# A minibinder for a zinc ribbon protein

A tryptophan, with its broad double ring, sits on a helix at the site considered here. It belongs to the target, a zinc ribbon domain-containing protein from Candidatus Rokubacteria bacterium, possibly shown as just one domain.

Target: MSHRERRRILICPASGHAVNDPVGPFCGDHGARMFSDCPACGSEWSRTRDPRGEKGTDFCAQCGNPAPWLSRTELIQWLKACVQATDLEPAKRRELQEALDRIAELAPDDTKTAAGWDRLRAVAPRVWELAKPVINVLIGEGVRKMLRL

Starting binder, 70 residues: SVLEELEELAERVKDSPPLQNFVKKYASAVRRAERVAESGDADEDEREYIENLLKAAKAMKKKIESLLRQ

Here is the predicted structure of the unmutated complex.
């Protein structure tokens, strides 16, 4: 048995494509910095691609964190599911659902998104902490700085 | 079963069609994977993919459930 059969595998966050024994840390197709470990829990991300398609599993097999190649719409819907699952009062859940809908309609760096993110953090801190890796993917760099994230 | 758990979650969010559609998307993927596993035609790579898909779906549901009241 040789070390070359023990493959180093990185996954492109843009597409979910796995690269065996990559030459460098960036995907040749998209230029994105590839990863091997779940950003939420640190466990190795599932390397097995759909044998009838080109992407890996859409969620971490250990902790359930969604994959970065899910669309902005899909990631927002995942956040909305997290909000819906809370024990918050119905009016507060509706408020956060509407804030996330507005965020989904705006560009990531649109400063109008800042209020919605701040409201999510204030009203649903458990959702915020659980979903921080997803929020970091969705939030624009300028808005992140506005909120001191 | 993972399929039954996802269908239960879909019922819990039925008052929000976009959320329900999101959950149903992953229930459909699980149902397809279970059919392939039942067929006996899955090769080793397909079996590994199916196992990881089921594990990931269950982990996703558990992560969301950690926020539930019950």
């Amino acid at each position: 048995m040789s070390h070359r059969e023990r493959r180093r595998i990185l996954i492109c966050p843009a597409s979910g494509h796995a690269v065996n024994d990559p030459v460098g840390p960036f995907c040749g197709d998209h230029g994105a910095r590839m990863f091997s470990d779940c950003p939420a829990c640190g466990s190795e991300w599932s390397r097995t691609r759909d044998p009838r398609g080109e992407k890996g599993t859409d969620f971490c097999a250990q902790c359930g964190n969604p994959a970065p190649w899910l669309s902005r719409t899909e990631l927002i819907q995942w956040l909305k599911a997290c909000v819906q699952a809370t024990d918050l009062e119905p009016a507060k859940r509706r408020e956060l659902q509407e804030a996330l809908d507005r965020i989904a309609e705006l560009a990531p760096d649109d400063t109008k998104t800042a209020a919605g993110w701040d409201r999510l953090r204030a009203v649903a801190p458990r959702v915020w902490e659980l979903a921080k890796p997803v929020i970091n993917v969705l939030i624009g760099e300028g808005v992140r700085k506005m909120l001191r994230l | 079963s993972v399929l039954e758990e996802l269908e239960e979650l879909a019922e819990r969010v039925k008052d929000s069609p976009p959320l329900q559609n999101f959950v149903k998307k992953y229930a459909s993927a699980v149902r397809r994977a279970e059919r392939v596993a039942e067929s006996g035609d899955a090769d080793e790579d397909e079996r590994e993919y199916i196992e990881n898909l089921l594990k990931a779906a269950k982990a996703m549901k558990k992560k969301i459930e950690s926020l539930l009241r019950q």

All structures and shifts in binding here come from computation, not experiment. Each variant makes one change to the working design, the best binder so far, and is compared with it.

## The binder's helices and tail

Q: The starting binder has no reliable placement on the target, so its contacts are unknown. What does reversing a charge in its tail, R69→D, do?

A: The variant is less likely to bind, by the model, and is dropped. It has no reliable placement either, so contacts offer no explanation.

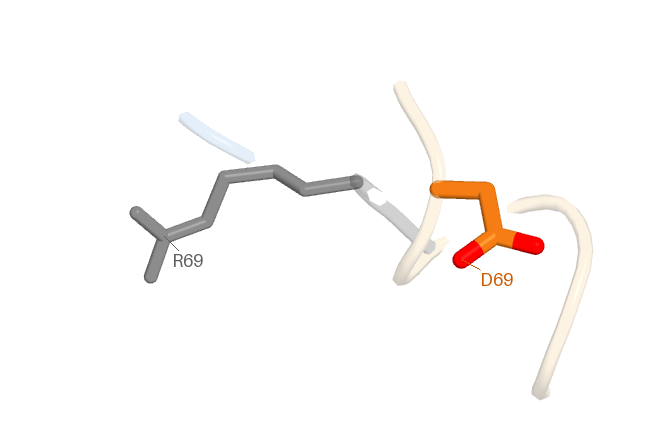
R69→D, with the old side chain gray and the new one orange; target residues, blue in these close-ups, are too distant to appear. These views use one predicted model apiece and draw its polar contacts as dashes; the description keeps to bonds found in a majority of the models.

Q: The binder's A56, in the third helix, also has no known partner. What about A56→G?

A: The model rates binding as less likely, and the position of the binder stays uncertain. Glycine tends to loosen helices, which may be the cost.

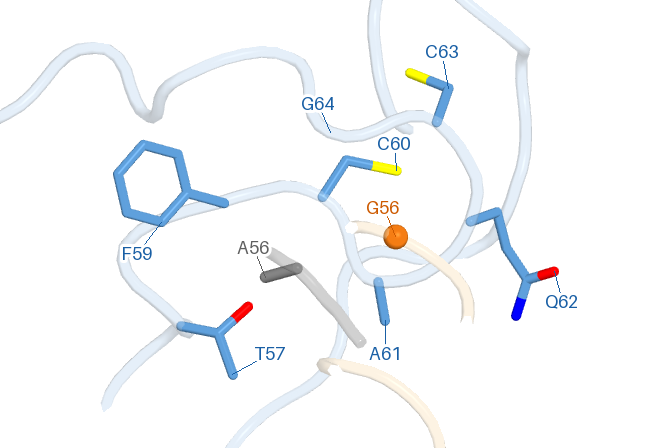
A56→G beside the target's T57, F59 and A61.

Q: L67 lies near the end of that helix, its contacts likewise unknown. How does the bulkier L67→W fare?

A: It too is less likely to bind, by the model. With the binder still unplaced, any clash is conjecture, and leucine stays.

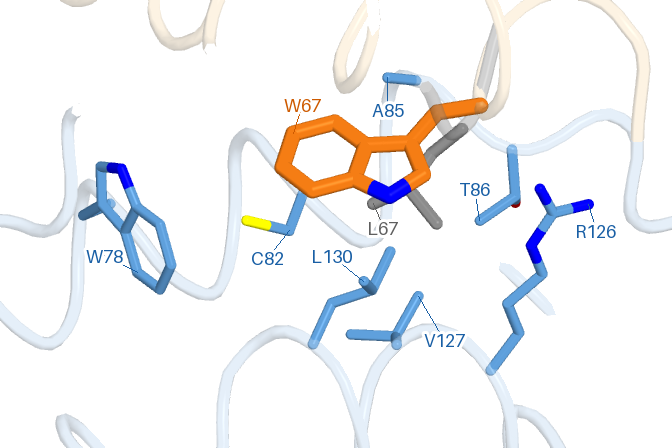
L67→W among the target's C82, T86, V127 and L130.

Q: In the binder's second helix, F22 has no established contact. What follows from F22→M?

A: By the model, this variant is more likely to bind, and it becomes the working design. The binder now takes a definite position, with M22 resting against the target's F59 and W78. Methionine is hydrophobic but flexible, and probably fits these two rings better than a third rigid ring does.

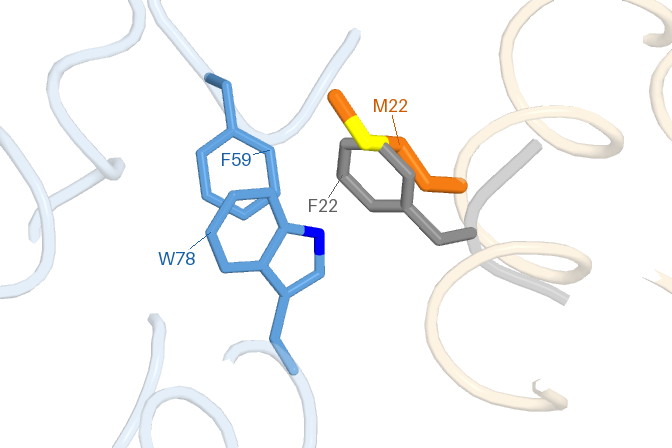
F22→M with the target's F59 and W78.

Q: The binder's N52, in the third helix, hydrogen-bonds to the backbone of the target's R47. What happens with N52→L?

A: Predicted binding becomes less likely, so asparagine stays. The variant loses its definite placement altogether. Leucine's side chain cannot form hydrogen bonds, which suggests that this polar link helps locate the binder.

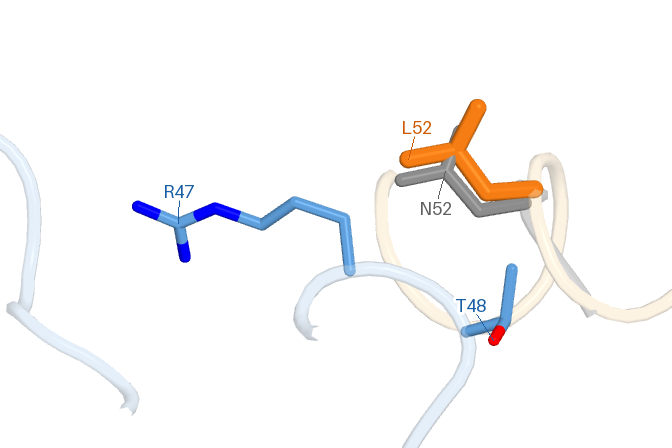
N52→L near the target's R47 and T48.

## The tail and the third helix

Q: L68, in the binder's tail, lies against the target's A85. What does L68→R bring?

A: The model finds this variant more likely to bind, and R68 joins M22 in the working design. Arginine still touches A85, but the binder shifts. Its E46 gains a salt bridge to the target's R49, and its Y49 touches and hydrogen-bonds to the target's E54. Meanwhile, its S16 and P18 leave A81, and its K25 loses a salt bridge to D58. The benefit may come from this repositioning, since the local contact is unchanged.

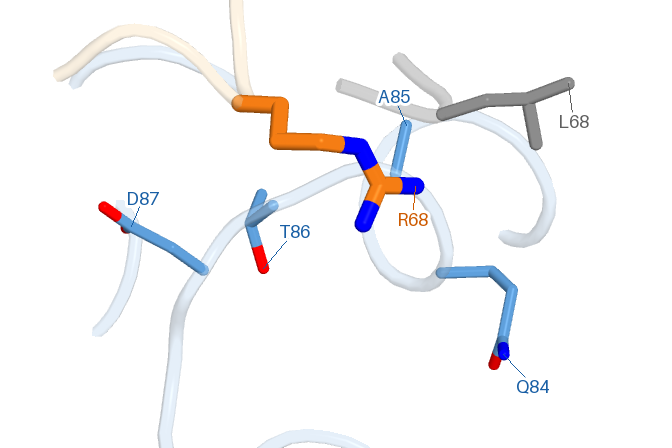
L68→R beside the target's Q84, A85, T86 and D87.

Q: The binder's last residue, Q70, leans on the target's R126. What if it is trimmed, Q70→A?

A: The trimmed variant is less likely to bind, by the model. Alanine holds no lasting contact, probably because it is too short. Elsewhere, the binder's K55 replaces A59 against the target's A61, and its Y49 leaves R47.

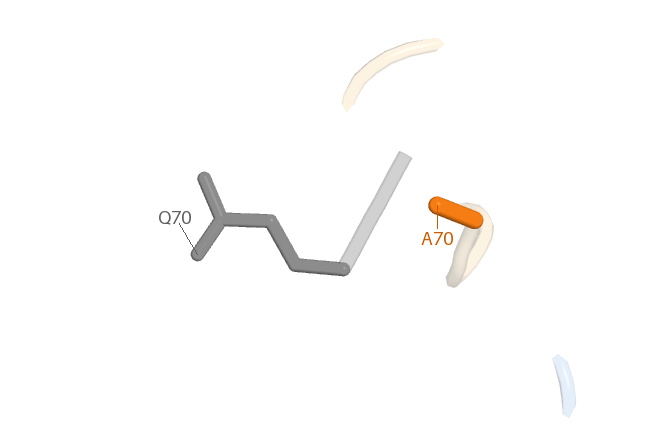
Q70→A, with no target residue near enough to draw.

Q: M60, in the binder's third helix, rests on the target's F59. How does an aromatic ring, M60→F, compare?

A: The model makes binding less likely. F60 meets the target's W78 instead, and the binder moves. Its P18 and L19 reach Q84, but E46 loses its salt bridge and Y49 its hydrogen bond. The stiff ring may be unable to settle where methionine does.

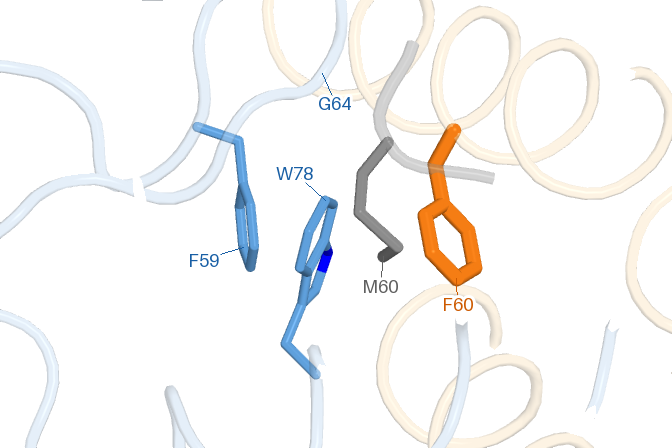
M60→F with the target's F59, G64 and W78.

Q: The working design still has Q70 against the target's R126. What about a longer side chain, Q70→R?

A: Binding is again less likely, by the model. Arginine finds no stable partner and may be repelled by R126. Since alanine also loses the contact, glutamine's combination of reach and neutrality may be what suits this spot.

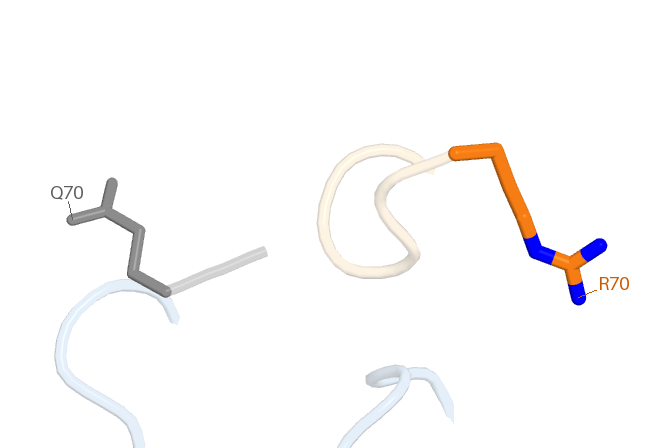
Q70→R, with no target residue within drawing range.

## The first loop and the helix faces

Q: S16, in the loop after the binder's first helix, only grazes the target's Q77. What does S16→N do?

A: This variant is far more likely to bind, by the model, and becomes the working design. N16 hydrogen-bonds to the backbone of the target's A81 and lies against Q84. The binder's D15 gains a backbone hydrogen bond with Q84, its P18 returns to A81, and its Y26 bonds to the backbone of F59. The links from its E46 to R49 and from its Y49 to R47 and E54 disappear. The longer amide probably anchors the loop where serine cannot reach.

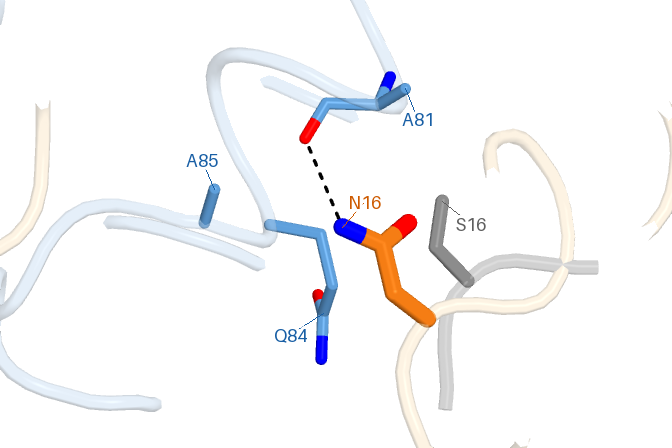
S16→N beside the target's A81, Q84 and A85.

Q: The binder's I64, in the third helix, nestles among the target's W78, A81 and C82. What comes of I64→Y?

A: The model judges the variant far less likely to bind. Tyrosine trades those partners for A85, apparently too large for the space. The binder's K25 gains a salt bridge to E74, but its D15 and K63 lose hydrogen bonds to Q84 and N65.

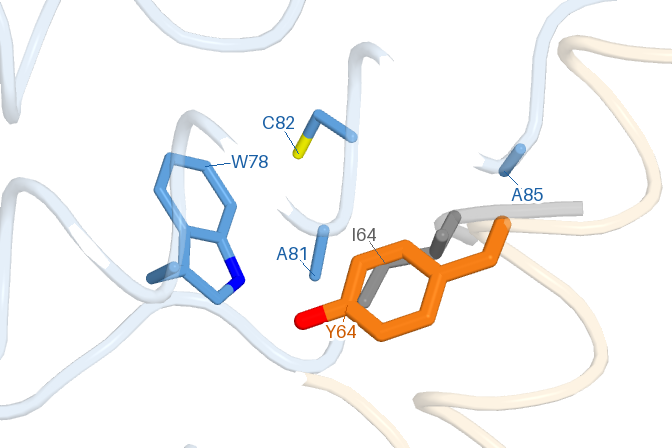
I64→Y with the target's W78, A81, C82 and A85.

Q: Earlier in that helix, E48 just brushes the target's R47. Does the charge reversal E48→K matter?

A: The variant is about as likely to bind, by the model, so the working design stands. Lysine makes no lasting contact, and the binder's N52 loses its bond to R47. That bond alone therefore seems dispensable here, and may not fully explain the earlier leucine result.

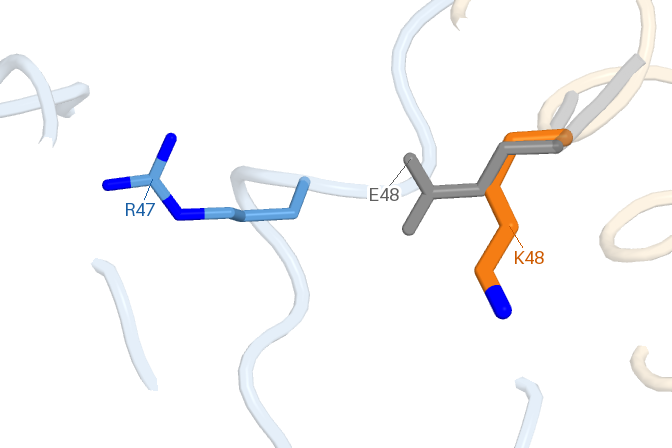
E48→K near the target's R47.

## The edges of the interface

Q: The binder's R69 now skims the target's D87 and R126. What does R69→W do?

A: The predicted chance of binding hardly moves, and arginine stays. W69 makes a backbone hydrogen bond with R126, which needs no indole ring. The binder's Y49 leaves the target's P51, and its N52 trades T48 for S46, so gains and losses may cancel.

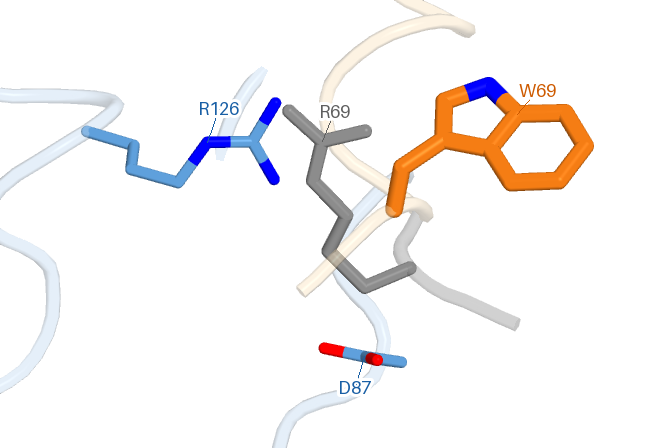
R69→W beside the target's D87 and R126.

Q: With R69 lightly touching those same residues, how does R69→D fare in this later background?

A: This time the model sees little difference, and the change is set aside. Aspartate has no lasting partner, and the binder's N52 again trades T48 for S46. The position seems tolerant in this design, though the contacts do not explain the earlier penalty.

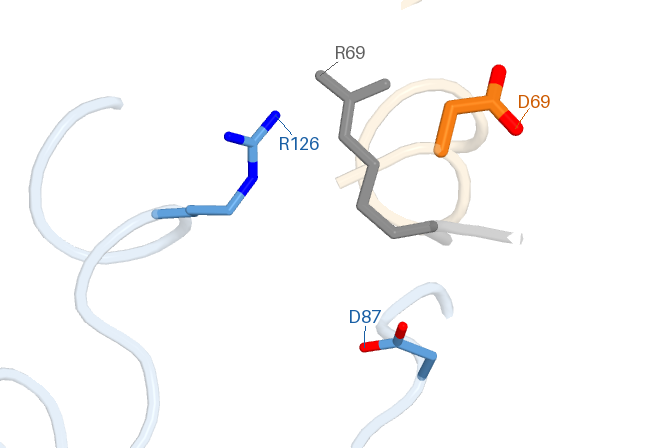
R69→D near the target's D87 and R126.

Q: The binder's N16 bonds to the backbone of the target's A81 and touches Q84. What about the similarly shaped N16→D?

A: By the model, the variant is far less likely to bind. D16 forms a salt bridge with the target's K80 instead. The binder's L19 reaches A81, but its D15 loses Q84 and its P18 leaves K80 and A81. Aspartate lacks the amide's hydrogen-bond donor, and its charge may draw the loop out of place.

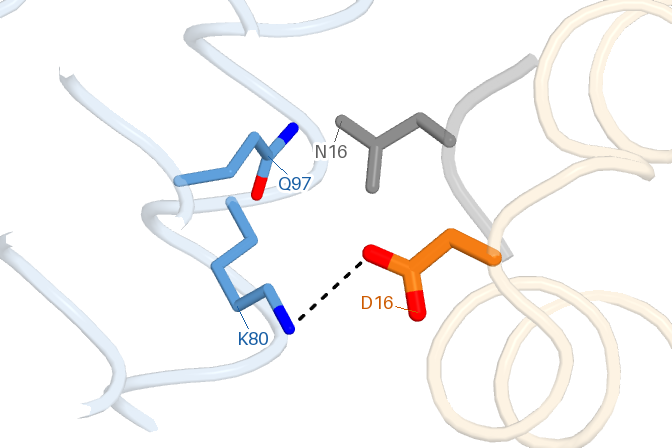
N16→D with the target's K80 and Q97.

Q: N21, in the binder's second helix, has no lasting contact with the target. What does N21→S do?

A: The variant is roughly as likely to bind, by the model, and is not kept. Serine also has no partner, as fits a position outside the interface, although the binder's L67 loses touch with T86.

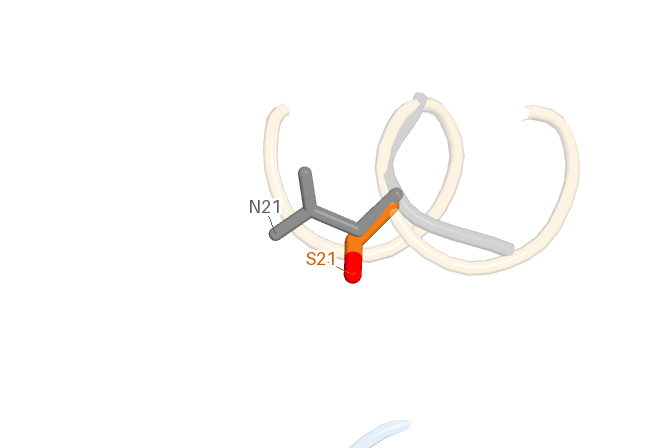
N21→S, with no target residue close enough to show.

## The whole interface

The best design carries F22→M, L68→R and S16→N. It has a confidently modelled interface and is predicted to be far more likely to bind than the starting binder.

Final binder: SVLEELEELAERVKDNPPLQNMVKKYASAVRRAERVAESGDADEDEREYIENLLKAAKAMKKKIESLRRQ

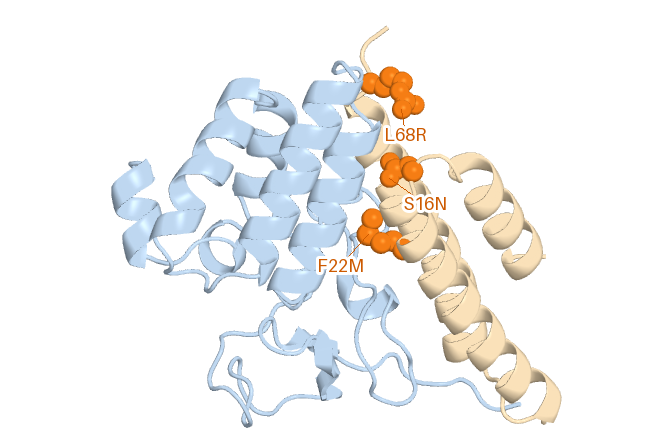
The final complex, with the target pale blue, the binder pale orange and the side chains that differ from the start as orange spheres.

The predictions favor a fitted hydrophobic center: flexible methionines at binder positions 22 and 60 against the target's F59, with M22 also on W78, and compact I64 among W78, A81 and C82. The binder's L67 covers the neighboring C82, V127 and L130. Aromatic rings fare worse at all four positions.

Around that center, they favor neutral amides: the binder's N16 at the backbone of A81, its N52 at the backbone of R47, and its Q70 at the tail. Arginine is preferred to leucine at 68, although it holds no steady contact in the final model. Salt bridges from the binder's R32, D45 and E46 to the target's E54, R4 and R52 complete the modelled interface, but no variant tests them directly.

Binder positions 21, 48 and 69 appear tolerant in the final design. The predictions argue against leucine at 52, glycine at 56, and alanine or arginine at 70, and most strongly against tyrosine at 64 and aspartate at 16, even though each of those last two variants gains a salt bridge.